Researcher: The target is a transcriptional regulator from Alphaproteobacteria, possibly one domain of it: MNTAPPILDAIFHQPVRTRLSLLLYRGEPSFSQLKALLSITDGNLDAHLKKLGAVGYLHSRMVIEGRPHTVYCLSESGAAAFREYLDCLEAMCATASSQKLTDP

The starting minibinder is: MSEAAKIVIRFLEKHGPDSPEVKKIIEMLRKNPGLSPRKAIAILFLGLDVLQEIYYGEAEEEEEIEEADKINEKIGTDFVEAFWEIAALLQ

This is the structural model for those sequences.
């Protein structure tokens, strides 16, 4: 039996955290921006951010533009892990949709 | 019953709660003896979505999410194994 392929990262492959992590990977959104884009409660967003922080995947910083507020992104290790997660998904999709017959 | 269908059923039986949604998927797989590996992969992804909805559906707070995350980690490991087992049948 060949060794199993890499594990689909359960930190990222979770109904809320997949979208949350993509937003954090592509930018530095604020808490209010994340809440609006994900359409979730404050408490739910806070819990998922805390989870990402606990595993070392979250970076945050305070920005002062009028009022102090926090912006978030993936940490360096979180971004690397997310790229690997995306590569795993891409490989699965490529395999599932491969066409062995000719197709223009 | 196809080998691909057996792999999906084994996955769902291992991780699935006794729920109507999971039972319907398993019943559908048992009634479809000619299920192709590509269709089985699609049903495997559907099965994962259904399992996640069951375990996370009412999880709002940190403690509930943490409990569901432990289950999700085990599911994720076995999902990837099941996926590649079915994918081997395409080759």
């Amino acid at each position: 039996m060949n060794t199993a392929p890499p594990i689909l990262d359960a930190i990222f492959h979770q109904p809320v955290r997949t979208r949350l992590s993509l937003l954090l990977y592509r930018g530095e959104p604020s808490f209010s921006q994340l809440k609006a884009l994900l359409s979730i409660t404050d408490g739910n967003l806070d819990a998922h951010l805390k989870k990402l922080g606990a595993v070392g995947y979250l970076h945050s910083r305070m920005v002062i533009e009028g009022r102090p507020h926090t912006v978030y992104c993936l940490s360096e290790s979180g971004a690397a892990a997310f790229r690997e997660y995306l590569d795993c998904l891409e490989a699965m999709c490529a395999t599932a949709s491969s066409q062995k017959l000719t197709d223009p | 019953m196809s080998e691909a269908a057996k792999i999906v059923i084994r996955f769902l039986e291992k991780h699935g709660p006794d729920s109507p949604e999971v039972k319907k998927i398993i019943e559908m797989l048992r009634k479809n003896p000619g299920l192709s590996p590509r269709k089985a992969i699609a049903i495997l992804f559907l099965g994962l979505d259904v399992l996640q909805e069951i375990y996370y559906g009412e999880a709002e707070e940190e403690e509930e999410i943490e409990e569901a995350d432990k289950i999700n980690e085990k599911i994720g490991t076995d999902f990837v194994e099941a996926f590649w087992e079915i994918a081997a049948l395409l080759q």

Modeller: Every structure and every effect on binding here comes from computation, not experiment.

Researcher: In the first trial, does the binder edit V80->N favour or disfavour binding?

Modeller: It is predicted to favour binding. In helix 4, V80 rests against the target's I7, L8 and M92. Asparagine gives up M92 but keeps the other two and hydrogen-bonds to the backbone of L8, which valine's side chain cannot do. The binder's W84 also gains a bond to the target backbone at P6. These bonds may outweigh the contacts lost elsewhere. This design becomes the template, the best so far, on which further edits are made.

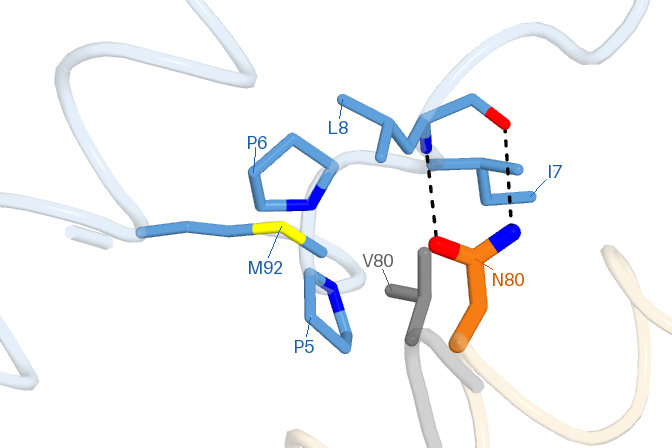
V80->N near target P5 to L8 and M92, with the old side chain gray, the new one orange and target residues blue. Each close-up shows one of several predicted models, with close polar atoms joined by dashes; the text follows the consensus of the predictions, so the two can differ.

Researcher: Should R38->T and Q52->I, together in helix 3, go into affinity maturation?

Modeller: No; they are predicted to undermine binding severely. R38 bonds to the backbone of target A96 and lies against K100, whereas the short threonine only grazes A96. Isoleucine keeps Q52's contact with target P15 but loses its bond to the H13 backbone. Losing both bonds may explain the drop, though the trial cannot apportion it.

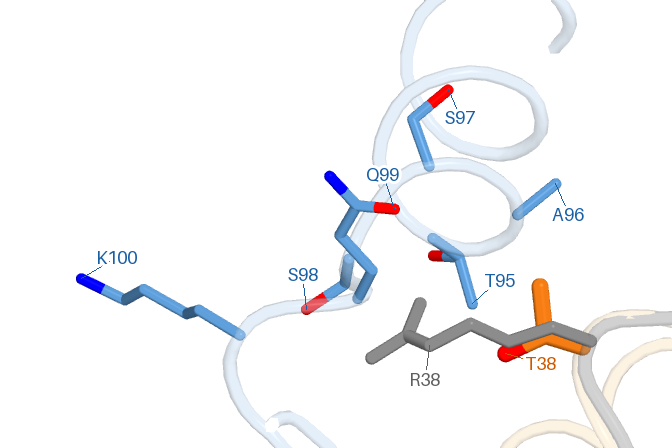
R38->T beside target residues T95 to K100.

Researcher: Following Y56->H, how does the binder compare with the template?

Modeller: Its predicted binding is far worse. Y56, in helix 3, lies against the target's Q14 and P15. Histidine keeps both contacts and even adds a hydrogen bond to Q14, so the local contacts do not explain the loss. Perhaps tyrosine's larger ring covers this loop better.

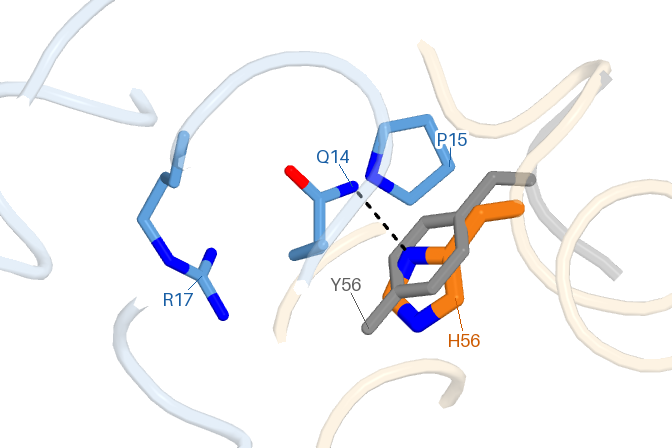
Y56->H with target Q14, P15 and R17.

Researcher: Does the E66->D version improve on the template's binding?

Modeller: No, computed binding is on a par. E66, in helix 4, has no lasting target contact, while aspartate forms a salt bridge with target K51. Such a bridge may barely repay the cost of drawing its charges away from water. E66 stays.

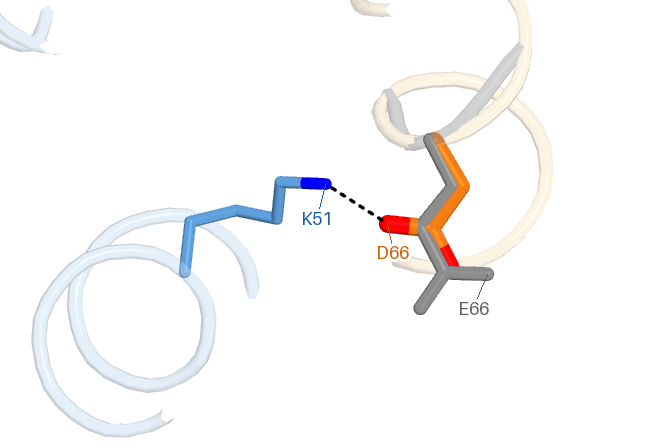
E66->D with target K51.

Researcher: Do G76->I and F83->Y together favour or disfavour binding?

Modeller: They favour it in the prediction. Both sit in helix 4. Where glycine makes no stable contact, isoleucine reaches the target's L8, A10 and H13. Tyrosine retains phenylalanine's contact with target M92 and turns packing against T95 into a hydrogen bond. The binder's L48 and N72 also engage target H13. Fuller burial of that loop plausibly helps, but neither edit is tested alone. Both enter the template.

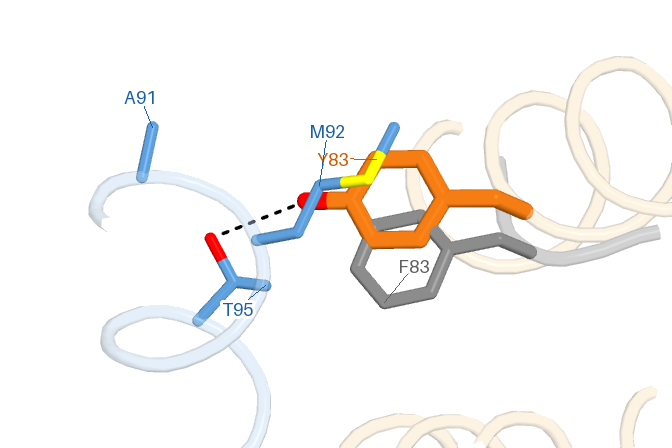
F83->Y with target A91, M92 and T95.

Researcher: Should Q52->L be taken forward?

Modeller: It is optional; predicted binding seems unaffected, and the template keeps Q52. Leucine still meets target P15 but cannot bond to the H13 backbone, so that bond looks dispensable here. This casts suspicion on R38->T in the earlier pair, although both the template and the replacement at 52 differ.

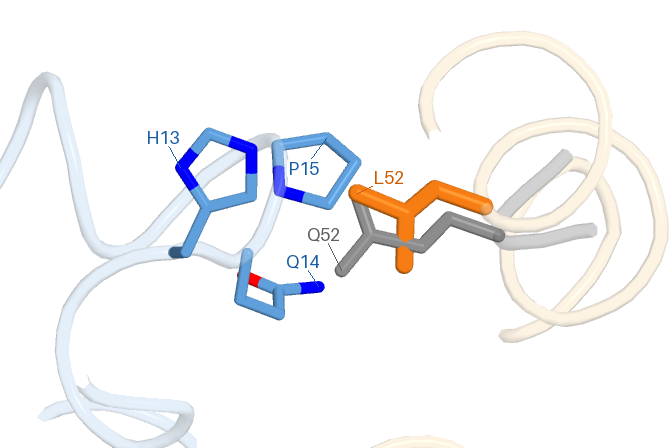
Q52->L with target H13, Q14 and P15.

Researcher: How does the binder compare after E62->F?

Modeller: It is expected to bind comparably. E62, in helix 4, touches target A47 and forms a salt bridge with K50. Phenylalanine lies against both, perhaps trading charge pairing for nonpolar contact of similar worth. The edit is not kept.

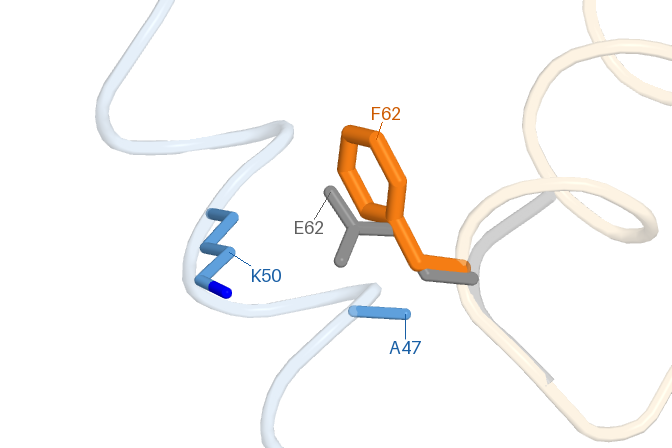
E62->F with target A47 and K50.

Researcher: Is binding improved with E60->Y and I65->V?

Modeller: No, modelled binding is level, and neither is kept. Binder loop residue 60 bonds to target N44 through its backbone, which tyrosine can do too. In helix 4, valine retains isoleucine's contact with target H48 and exchanges N44 for A47.

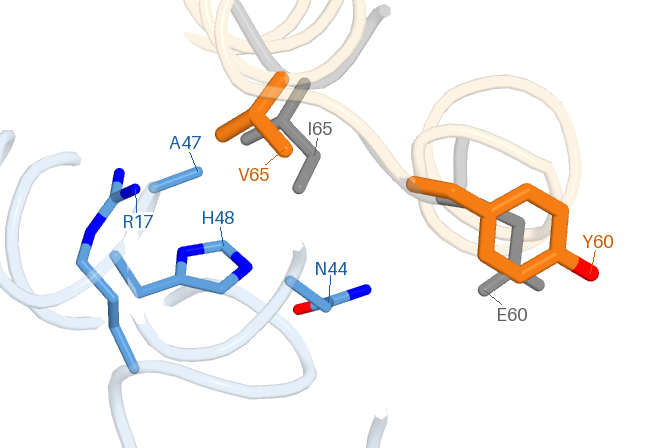
I65->V and E60->Y with target R17, N44, A47 and H48.

Researcher: Does pairing E62->K with I76->T favour or disfavour binding?

Modeller: It is predicted to do neither. Lysine keeps target A47 but forfeits the K50 salt bridge. Threonine holds only target A10, letting go of L8 and H13. The contacts do not explain why these losses are tolerated. The template is unchanged.

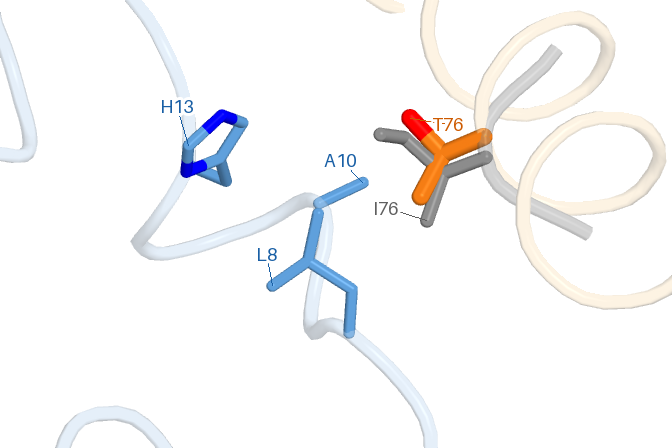
I76->T with target L8, A10 and H13.

Researcher: Should Q52->N and F79->Y go into affinity maturation?

Modeller: No; they seem to weaken predicted binding. The shorter asparagine touches target P15 but misses the H13 backbone. In helix 4, tyrosine meets target L8 and M92 as F79 does, while the binder's F45 shifts from target M92 to H13. Leucine at 52 loses the same bond without penalty, so added polarity at 79 or poorer packing at 52 may be responsible.

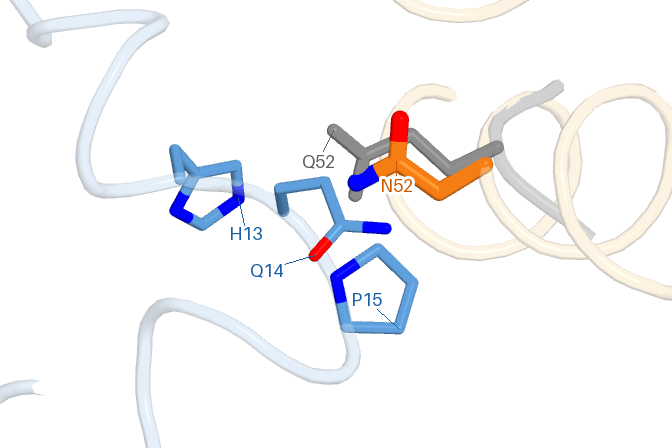
Q52->N with target H13, Q14 and P15.

Researcher: With A42->L, how does the binder stand against the template?

Modeller: Its computed binding is comparable. A42, in helix 3, just brushes target A96, and leucine makes fuller contact. That extra patch may be too small to matter, and alanine stays.

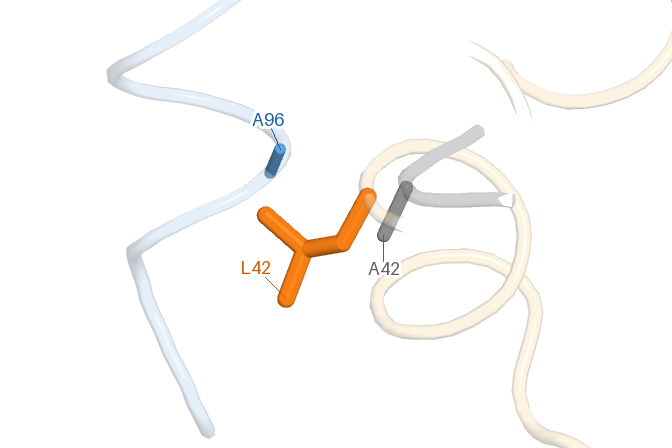
A42->L with target A96.

Researcher: Does the N72->R version have improved binding?

Modeller: No, predicted binding declines. N72, in helix 4, bonds to the backbone of target H13. Arginine keeps that bond, adds one to the A10 backbone and touches Q14, but brings its positive charge near target R17. Meanwhile the binder's L48 and Q52 lose their hold on this loop. Repulsion and crowding probably outweigh the gains, and N72 stays.

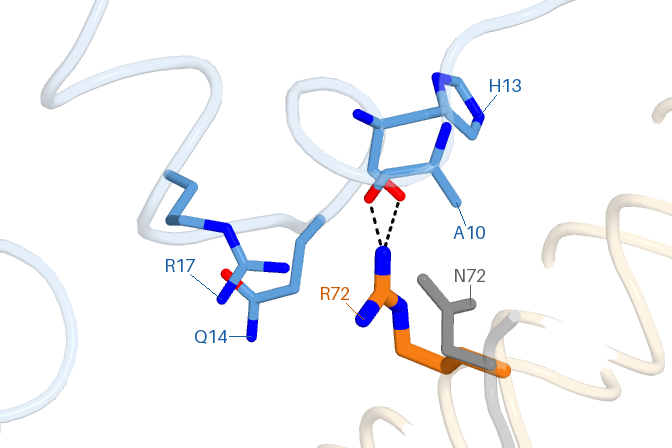
N72->R with target A10, H13, Q14 and R17.

Researcher: Is I76->Q favourable or unfavourable for binding?

Modeller: Unfavourable, by prediction. Glutamine keeps contact with target A10 and H13 but loses L8. It bonds to the H13 backbone while the binder's N72 stops doing so, suggesting that packing is surrendered for no net bond. The threonine variant also loses L8, however, so the cost may lie in accommodating a longer polar side chain. I76 stays.

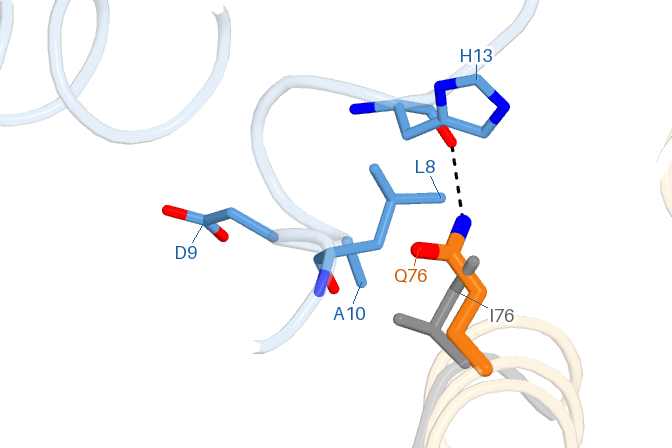
I76->Q with target L8, D9, A10 and H13.

Researcher: Is A59->I worth taking forward?

Modeller: It is optional; modelled binding seems unaffected. Either side chain at this binder loop position only skims target N44, so the added bulk apparently finds little to cover. A59 remains.

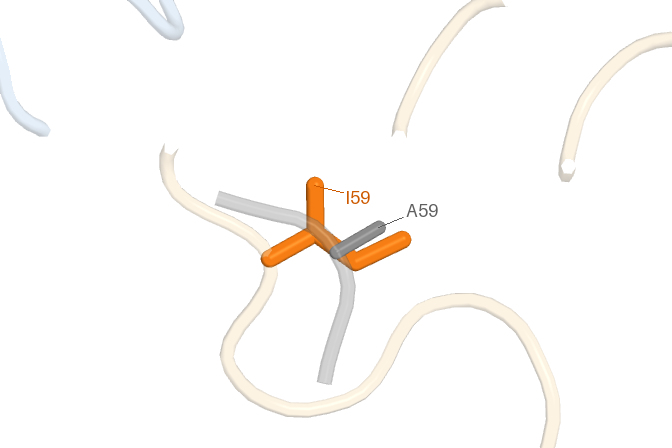
A59->I, with no target residue close enough to be drawn.

Researcher: Following Y83->I, how does binding compare?

Modeller: It is predicted to be much the same. Isoleucine loses the hydrogen bond to target T95 but retains M92, which the binder's W84 now touches too. Nonpolar contact with M92 may therefore matter more than the hydroxyl. The template keeps Y83.

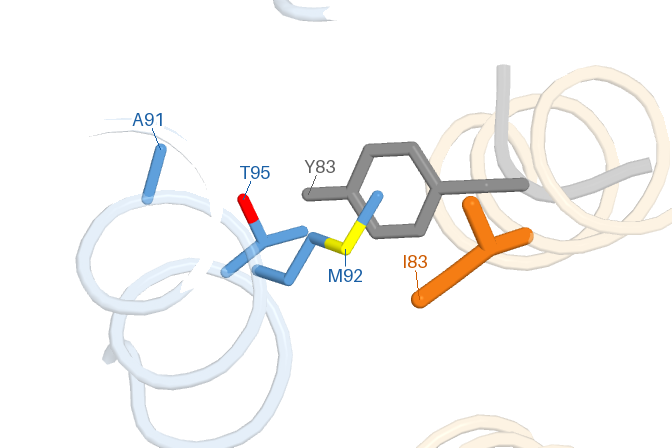
Y83->I with target A91, M92 and T95.

Researcher: Does L48->I improve binding over the template?

Modeller: No, expected binding is on a par. L48, in helix 3, sits against target H13, which isoleucine scarcely reaches. That contact seems to contribute little by itself, and leucine stays.

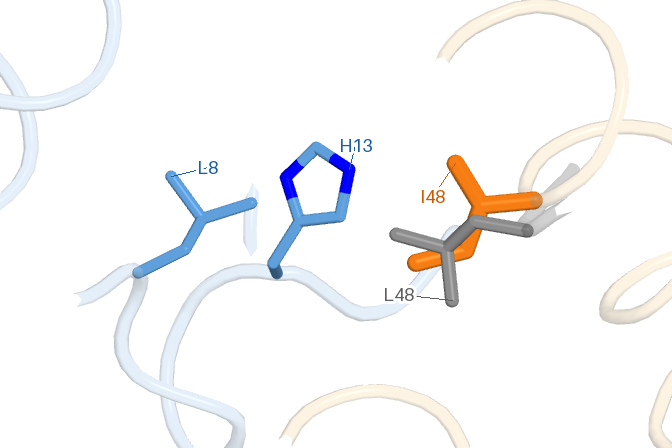
L48->I with target L8 and H13.

Researcher: Which design is best overall?

Modeller: The one carrying V80->N, G76->I and F83->Y, which has a confidently modelled interface and is predicted to bind better than the start: MSEAAKIVIRFLEKHGPDSPEVKKIIEMLRKNPGLSPRKAIAILFLGLDVLQEIYYGEAEEEEEIEEADKINEKIITDFNEAYWEIAALLQ

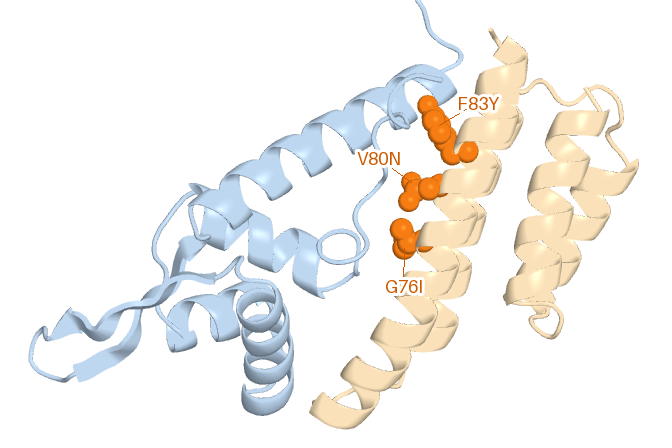
The final complex, with the target pale blue, the binder pale orange and side chains that differ from the start as orange spheres.

Researcher: What does this target want from a binder?

Modeller: The predictions favour nonpolar cover combined with hydrogen bonds to backbone along the target's P5 to P15 stretch. On the binder, that means asparagine at 80 for target L8, asparagine at 72 for H13, tyrosine at 56 over Q14 and P15, and isoleucine at 76, where threonine is tolerated in one paired edit. The binder's F45, F79 and either tyrosine or isoleucine at 83 cover target M92. Its D69 pairs with target R17, though no edit tests that.

The predictions argue against histidine at 56, glutamine at 76 and arginine at 72, near the target's positive R17. They also disfavour R38->T with Q52->I, and Q52->N with F79->Y. Extra bulk at 42 or 59 and a new salt bridge from 66 bring no predicted gain.